# Fitting a minibinder to an RNA 2',3'-cyclic phosphodiesterase

A lone tryptophan sits in this binding site, on strands that also carry phenylalanines, histidines and arginines. The target is an RNA 2',3'-cyclic phosphodiesterase from unclassified Candidatus Omnitrophota, possibly one domain of it.

Target sequence: MRAFIAIELPKEIKNSLSCLQEELKKQNADVKWVDPSNIHLTLKFLGEIEDKKLDKLVDIMQEVAKNNPPFTIGICSLGAFPKIEFPRIIWVGIDRGDKETKKLAKDLEERLFRLDIPKEERNFSSHITIARVKSNLNRIKLTEALKKLEDTWSRKTLEFLVAKITLFKSTLTPKGALYEALKETTLKAI

The starting binder has 65 residues and four helices: MTKKEKLEIAKDEALDVGNLELQAIQSSFEIENKDDSDASYKELLEKLKKVSPTFAESFYKLLFE

In silico complex, binder last:
């Protein structure tokens, strides 16, 4: 099965991101917008894994949860990668909870390596993708809107408690990815 | 499925990876590529492999298996 481990976003955060997407859509750029119901913060991509590894995977998630207490994520920035003038990926960034998120992701990766799950060649990034650019149509209008909204968005207080991590099964279809939550593990105070 | 349709599926899987560089490599390929040859997609796979070998293997299987 295809799987990943992620932090789920609360409904109110997804609604706020949906509102941001609707404002950017007014520029009529050629963009694939991430379905708000699918927006999440990935901690570890597992790829194709054997179903028989599921129990050991859950045990590792429980070990990580014992070592990583609940924490607050603040979403506070809007930008584009590689740069705002030539956007490929539109993202919102994390400030509060960035260290805790990176620690959680690193702890998962180190323990999962012992199950022969590869480490990534590049560092974890605490950014949430909201859109993928498909062409340069109306690129200048899109860039202008991103710059304008960046100031307003940076003044928002969008915070939520991270109290669990979730193992998802991902089914890839021509109509999009279908996610099934296989296991939720509660982060515990030591 | 066409290679373009397979690329769209792989872009959805790249959200599961959560790496902006990986996602941007795919977006740039879609924007800049005018050739649907196997050679072009194999070159894309080599770039993706440098960022996420697990993702690159998944996409290889989708394209060629």
């Amino acid at each position: 099965m295809r799987a990943f481990i992620a932090i789920e976003l609360p409904k109110e955060i997804k609604n706020s991101l949906s509102c941001l997407q609707e404002e950017l859509k007014k520029q009529n750029a050629d963009v694939k917008w991430v379905d708000p119901s699918n927006i999440h913060l990935t901690l570890k991509f597992l790829g194709e894994i054997e179903d028989k590894k599921l129990d050991k995977l859950v045990d590792i998630m429980q070990e990580v949860a014992k070592n990583n207490p609940p924490f607050t994520i603040g979403i506070c920035s809007l930008g584009a990668f590689p740069k705002i003038e030539f956007p490929r990926i539109i993202w919102v960034g994390i400030d509060r909870g960035d260290k805790e998120t990176k620690k959680l992701a690193k702890d998962l990766e180190e323990r999962l390596f012992r199950l022969d799950i590869p480490k990534e060649e590049r560092n974890f990034s605490s950014h949430i993708t909201i859109a993928r650019v498909k062409s340069n149509l109306n690129r200048i209008k899109l860039t202008e809107a991103l710059k304008k909204l960046e100031d307003t968005w940076s003044r928002k207080t969008l915070e939520f408690l991270v109290a669990k991590i979730t193992l998802f099964k991902s089914t890839l279809t021509p109509k999009g990815a279908l996610y099934e939550a296989l296991k939720e593990t509660t982060l515990k105070a030591i | 499925m066409t290679k373009k349709e397979k690329l769209e599926i792989a872009k959805d899987e790249a959200l599961d990876v959560g790496n902006l560089e990986l996602q941007a490599i795919q977006s740039s390929f879609e924007i800049e590529n005018k050739d649907d040859s196997d050679a072009s997609y194999k070159e894309l796979l080599e770039k993706l492999k440098k960022v996420s070998p697990t993702f690159a293997e998944s996409f290889y299987k989708l394209l060629f298996e």

All structures and binding outcomes here are computed predictions, and none comes from an experiment. Each mutant is made from the running best and compared with it. Residues belong to the binder unless marked as the target's.

## Mutant 1

Q: What do Asp16Asn in helix 1 and Ser58Asp in helix 4 do?

A: Computed binding goes up, and this becomes the running best. Asn16 stays against target Phe4, Phe45 and Tyr179 but loses a hydrogen bond to target Ser170. Position 58 trades its hydrogen bond with target Arg2 for a salt bridge. Either the new charge pair or removing a charge from aromatic surroundings could explain the gain.

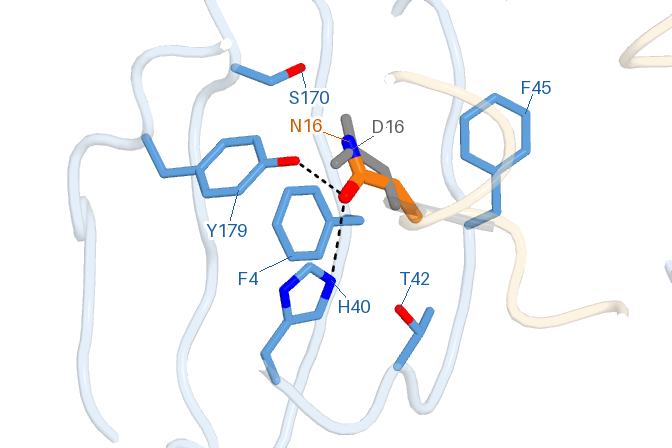
Asp16Asn, with the old side chain gray, the new one orange, and target residues including Phe4, Ser170 and Tyr179 blue. Each close-up shows one of several predicted models, with close polar atoms joined by dashes; a bond that most other predictions lack is treated as absent in the text.

## Mutant 2

Q: How about Asn16Gln, Ser27Phe and Pro53Tyr, in helices 1, 2 and 4?

A: The mutant is far inferior by the score, with no reliable placement on the target. Glutamine may be too long for Asn16's niche, and phenylalanine cannot replace Ser27's hydrogen bonds to the backbone of target Arg88 and Val133.

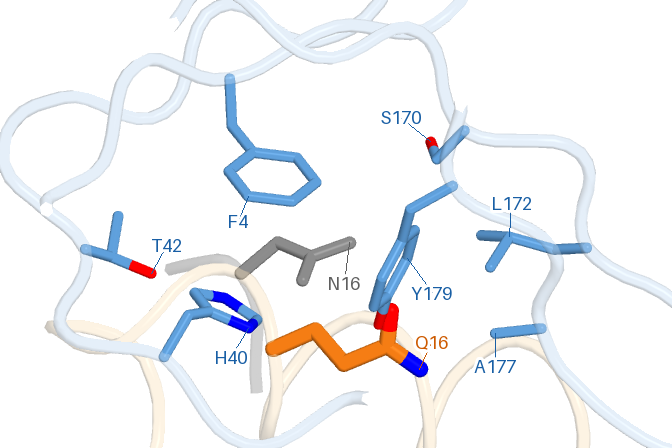
Asn16Gln, overlaid on the earlier pose near target Phe4, Thr42 and Tyr179.

## Mutant 3

Q: What follows from Asn16Ile, the loop edit Asn19Tyr, and Ile31Trp in helix 2?

A: Computed binding goes down sharply, and the binder's position is uncertain. Isoleucine cannot keep Asn16's hydrogen bond to target Tyr179, though either new ring might also interfere.

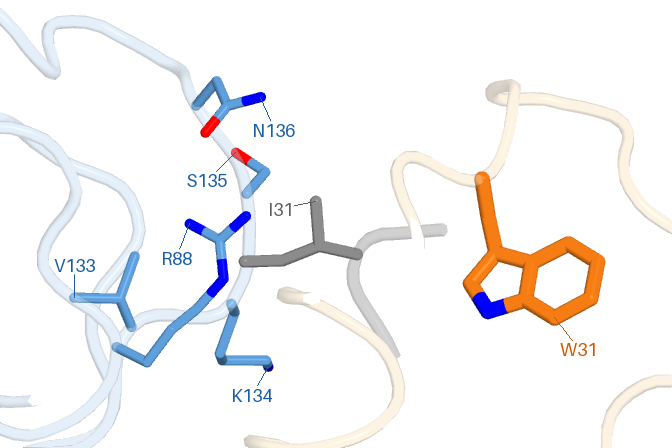
Ile31Trp, overlaid on the earlier pose near target Arg88, Val133 and Lys134.

## Mutant 4

Q: Suppose Asn19Ser comes with Asp58Ser?

A: By the score, this is inferior. Position 19 still only grazes target Arg122, while the salt bridge from 58 to target Arg2 reverts to a hydrogen bond. That suggests the acid is useful, without isolating its effect.

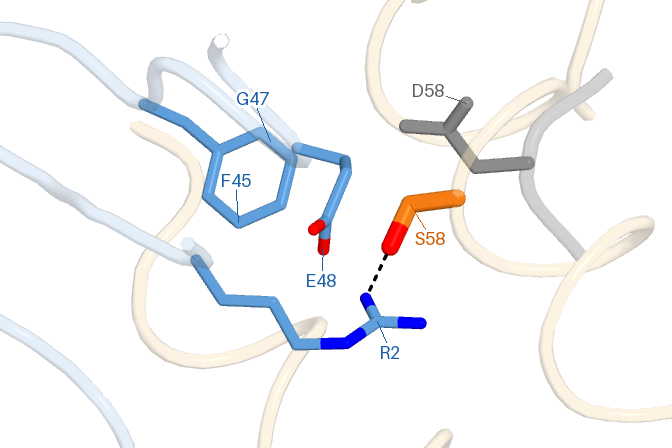
Asp58Ser beside target Arg2 and Phe45.

## Mutant 5

Q: Where do Asp12Asn in helix 1, Glu30Gln in helix 2 and Pro53Ala lead?

A: To a far inferior score, with no dependable pose. Asp12 pairs with target Arg132 in the running best, and Glu30 lies against target Lys134. Neutralizing both plausibly weakens attraction to this basic patch.

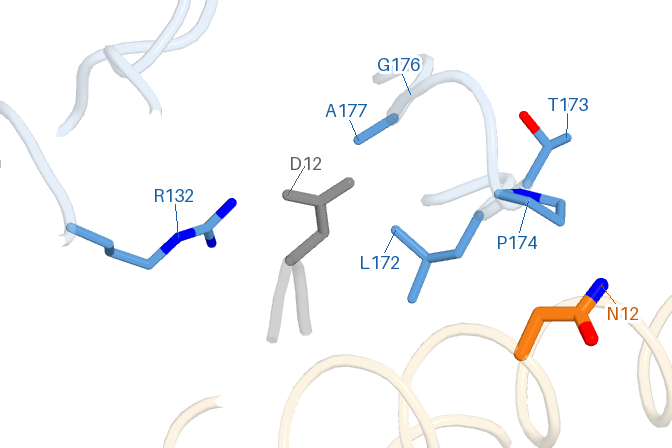
Asp12Asn, overlaid on the earlier pose near target Arg132 and Pro174.

## Mutant 6

Q: How do Asp12Met and Ile31Trp fare?

A: Computed binding goes down. Met12 gives up the salt bridge to target Arg132 and rests on target Pro174 and Gly176. Trp31 keeps isoleucine's partners and adds target Asn136, but Ser27 loses its hydrogen bond to target Val133. Added bulk apparently does not repay the lost polar contacts.

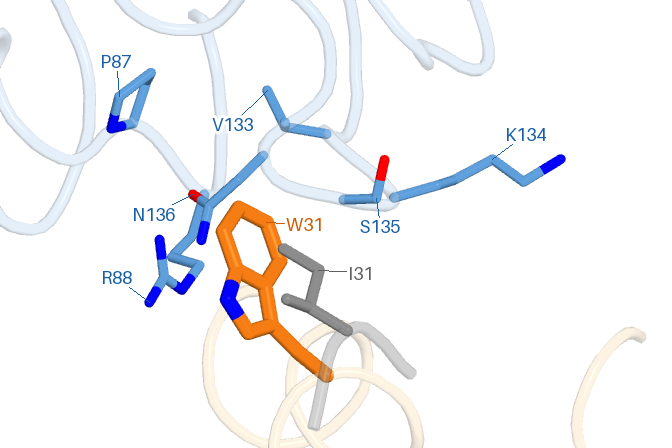
Ile31Trp beside target Arg88, Lys134 and Asn136.

## Mutant 7

Q: What about Ile9Tyr and Glu13Gln in helix 1, with Ser28Leu in helix 2?

A: This is far inferior by the score, and no trustworthy complex emerges. The edits remove Glu13's charge pairing with target Arg2 and the hydroxyl that Ser28 offers target Arg88. Tyrosine may also crowd Ile9's seat on target Leu172, Thr173 and Pro174.

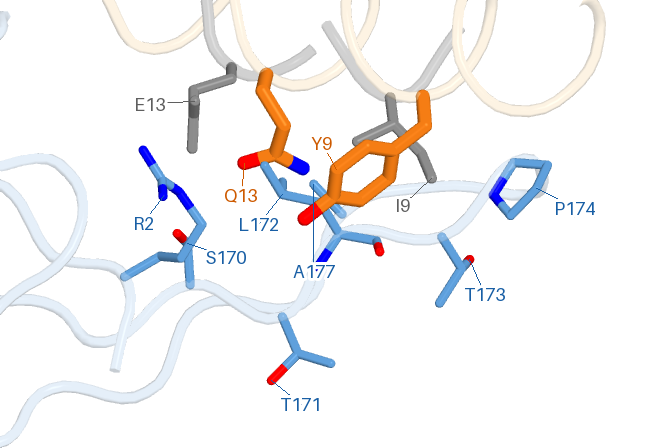
Ile9Tyr and Glu13Gln, overlaid on the earlier pose near target Arg2, Leu172 and Pro174.

## Mutant 8

Q: What happens with Lys11Gln in helix 1, Asn19Ser, and Gln23Glu in helix 2?

A: The mutant is superior by the score, and all three edits join the running best. Glu23 keeps glutamine's contacts with target Ile89 and Thr129 and adds a hydrogen bond to target His127, as suits a strong acceptor. Gln11 still leans on target Arg132, losing a backbone hydrogen bond but also a potentially repulsive positive charge. Ser19 merely brushes target His127 and appeared in the inferior mutant 4, so the other two edits seem likelier contributors.

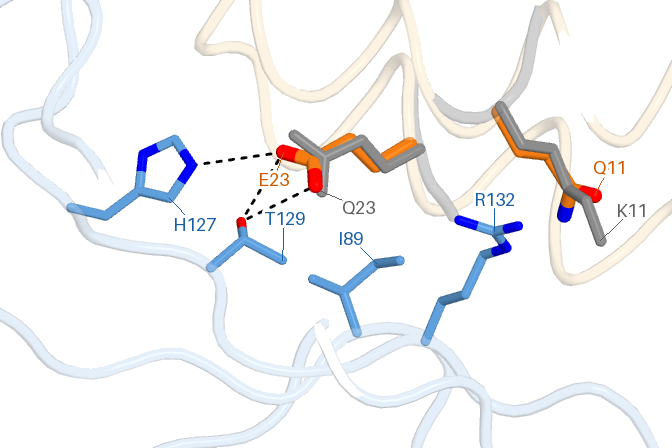
Gln23Glu and Lys11Gln with target Ile89, His127, Thr129 and Arg132.

## Mutant 9

Q: How does helix 1 take Ile9Val and Gln11Val?

A: Computed binding goes down steeply. Val9 keeps target Leu172 and meets target Gly176, but loses target Thr173 and Pro174. Val11 scarcely reaches target Arg132. Both side chains may simply be too short.

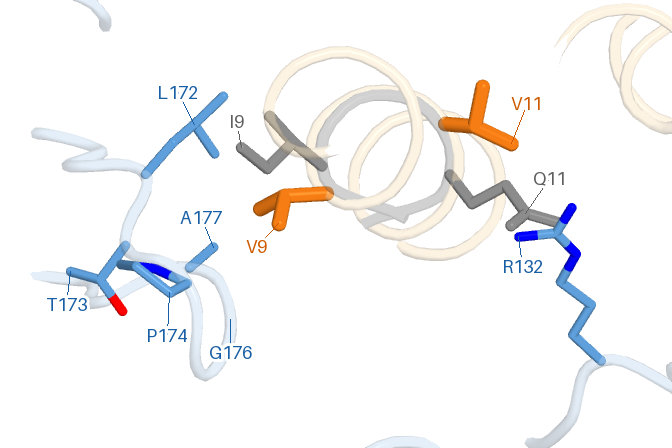
Ile9Val and Gln11Val near target Arg132, Leu172 and Pro174.

## Mutant 10

Q: And Ile9Ala, paired with Glu32Tyr in helix 2?

A: The pair is far inferior by the score. Ala9 retains only target Leu172, and Tyr32 finds no lasting partner where glutamate formed a salt bridge with target Arg88. Lost packing and lost charge could both matter.

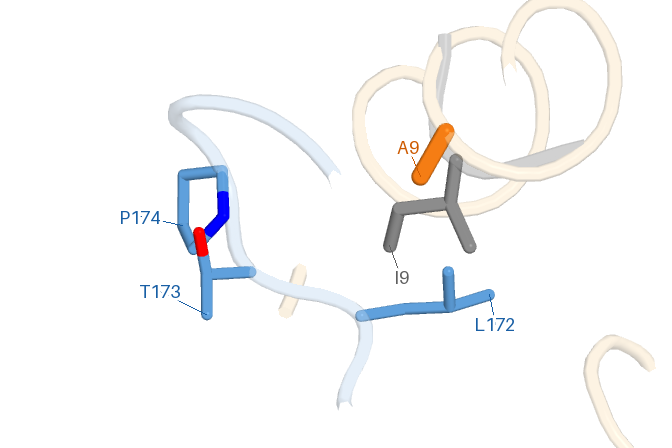
Ile9Ala beside target Leu172, Thr173 and Pro174.

## Mutant 11

Q: What comes of two aromatic edits, Gln11Trp and Ser28Tyr?

A: Computed binding goes down a long way. Trp11 lies against target Arg132, as glutamine did, while Tyr28 loses serine's hydrogen bond to target Arg88 and makes no stable contact. The rings seem to add little in exchange.

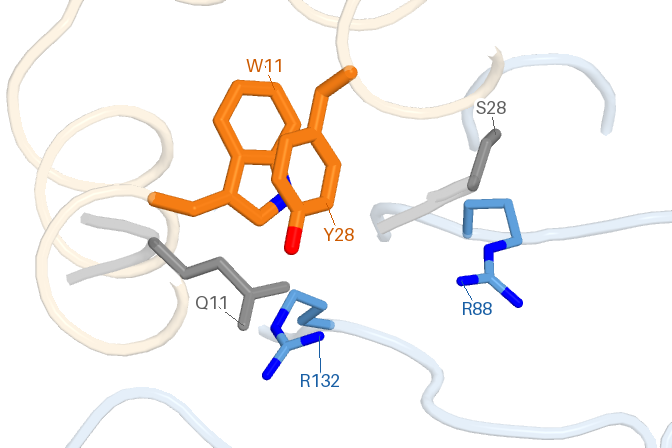
Gln11Trp and Ser28Tyr with target Arg88 and Arg132.

## Mutant 12

Q: What if helix 1 carries Asp12Gln and Val17Glu?

A: The result is inferior by the score. Gln12 exchanges the salt bridge with target Arg132 for hydrogen bonds to the backbone of target Thr173 and Ala177. Glu17 stays on target Phe45 and gains a backbone hydrogen bond with target Arg122, but sits near target Glu120, which may repel it.

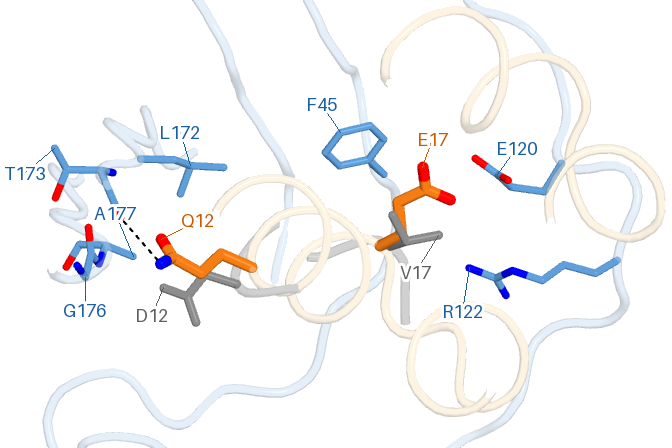
Asp12Gln and Val17Glu near target Phe45, Glu120, Thr173 and Ala177.

## Mutant 13

Q: Which way do Glu5Arg in helix 1 and Ala24Asp in helix 2 move computed binding?

A: Down, by a wide margin, and the binder shifts. Ala24 rested on target Phe81, whereas Asp24 pairs with target Arg122, perhaps because a carboxylate suits that ring poorly. Position 5 switches from packing against target Pro174 to hydrogen bonding with its backbone.

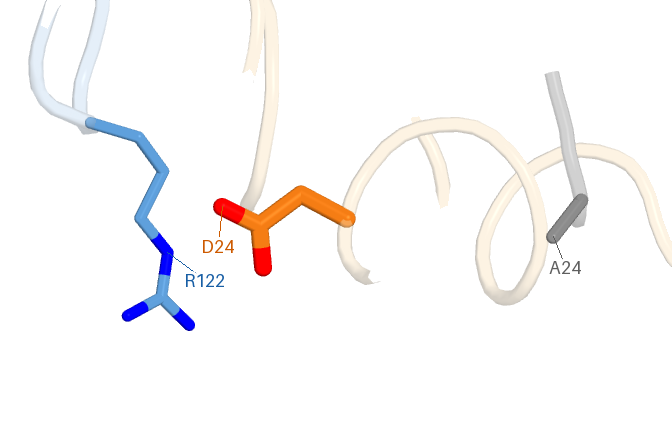
Ala24Asp near target Arg122, with the old binder overlaid on the new pose.

## Mutant 14

Q: How about Met1Tyr at the N-terminus, Glu23Asp, and Val51Leu in helix 3?

A: The score rates it far inferior. Asp23 still touches target Ile89 but loses the hydrogen bonds to target His127 and Thr129, suggesting that reach matters as well as charge. Tyr1 stays on target Pro174, and position 51 remains marginal, though neither edit can be cleared.

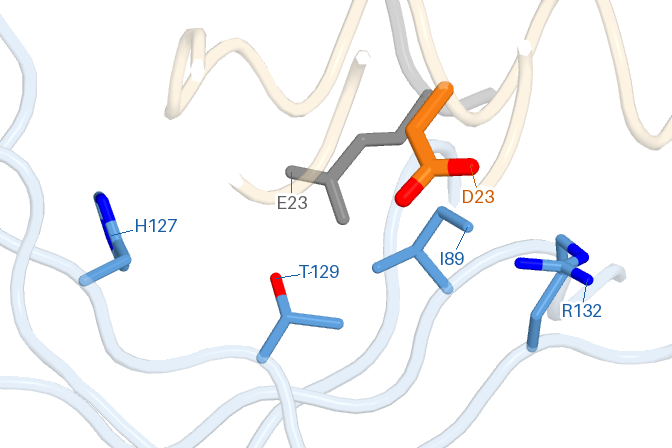
Glu23Asp with target Ile89, His127 and Thr129.

## Mutant 15

Q: What do Met1Phe and Asn16Tyr bring?

A: Computed binding goes down greatly. Tyr16 reaches the backbone of target Asn38 but gives up asparagine's hydrogen bonds to target His40 and Tyr179. Phe1 spreads from target Pro174 onto target Leu172 and Thr173, while Ile9 loses part of that same surface. The rings may be displacing useful contacts.

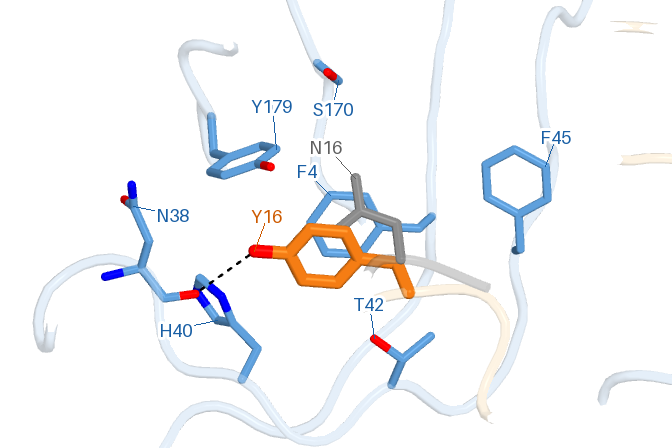
Asn16Tyr among target Phe4, Asn38, His40 and Tyr179.

## Mutant 16

Q: Suppose Leu15Phe in helix 1 accompanies Glu30Asp and Val51Arg?

A: This combination is far inferior by the score. Phe15 touches more of the target, yet the backbone hydrogen bonds to target His40 and Thr42 vanish, possibly because the ring reseats the helix. Asp30 moves its salt bridge from target Lys134 to target Arg132, and Arg51 gains one with target Glu121.

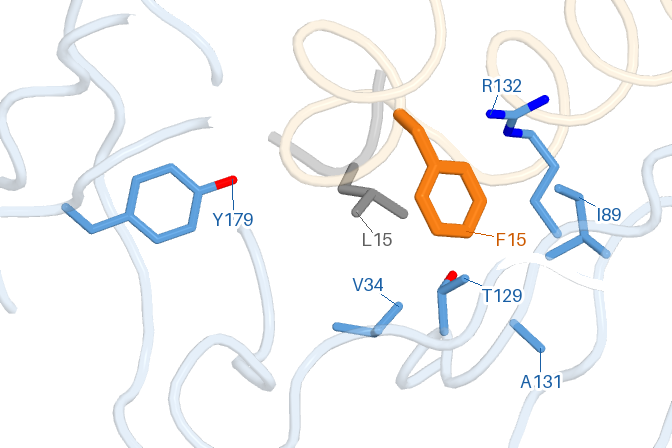
Leu15Phe among target Val34, Ile89, Thr129 and Arg132.

## Mutant 17

Q: What is the effect of Gly18Ser, in the loop after helix 1, with Val51Ala?

A: Computed binding goes down heavily, and the pose moves. Gly18 skimmed target Thr42, Ser125 and His127, whereas Ser18 meets target Phe124. Ala51 loses a faint contact with target Glu120. These contacts explain little, although the turn may need glycine's flexibility.

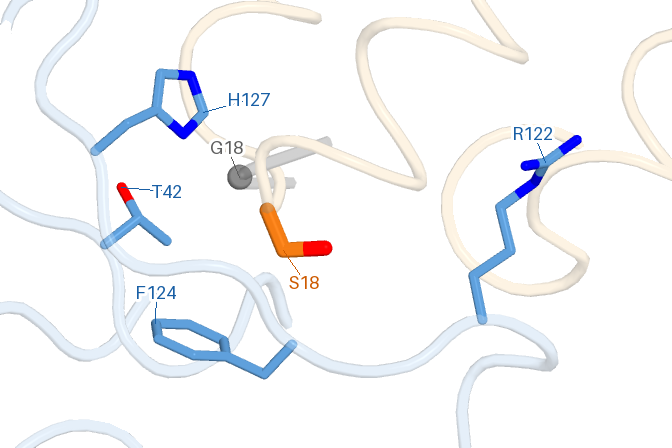
Gly18Ser near target Thr42, Phe124 and His127.

## What the target wants

The overall best is mutant 8, far superior to the start by the score, with a confidently predicted interface. It carries Lys11Gln, Asp16Asn, Asn19Ser, Gln23Glu and Ser58Asp.

Final sequence: MTKKEKLEIAQDEALNVGSLELEAIQSSFEIENKDDSDASYKELLEKLKKVSPTFAEDFYKLLFE

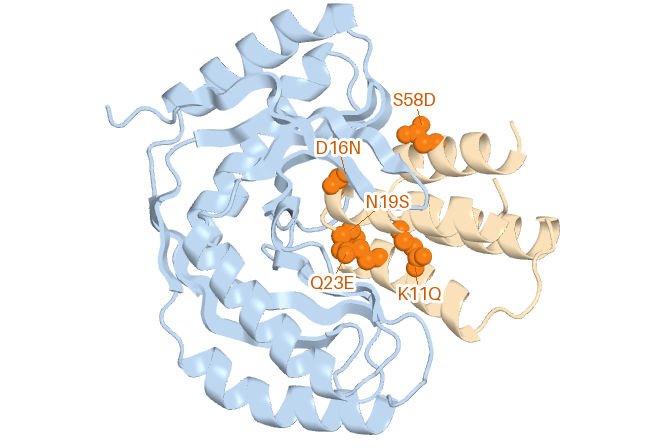
The final complex, with the target pale blue, the binder pale orange and side chains that differ from the start as orange spheres.

No edit is tested alone, so preferences at single positions are inferences. The predictions favor acids facing the target's basic residues: Glu8, Asp12 and Glu30 for target Arg132 and Lys134, Glu13 and Asp58 for target Arg2, and Glu32 for target Arg88. They also favor moderate or small nonpolar side chains: Ile9 on target Leu172 to Pro174, Leu15 on target Val34, Val17 on target Phe45 and Ala24 on target Phe81. Leu20, never edited, covers the target's tryptophan, Trp91.

Among polar residues, the predictions prefer Asn16 for target His40 and Tyr179, Glu23 for target His127 and Thr129, neutral Gln11 beside target Arg132, and serines 27 and 28 beside target Arg88. They argue for keeping Gly18, and against neutralizing the paired acids, shortening Ile9 or Glu23, putting charge at 17 or 24, or adding aromatic bulk where smaller side chains already fit.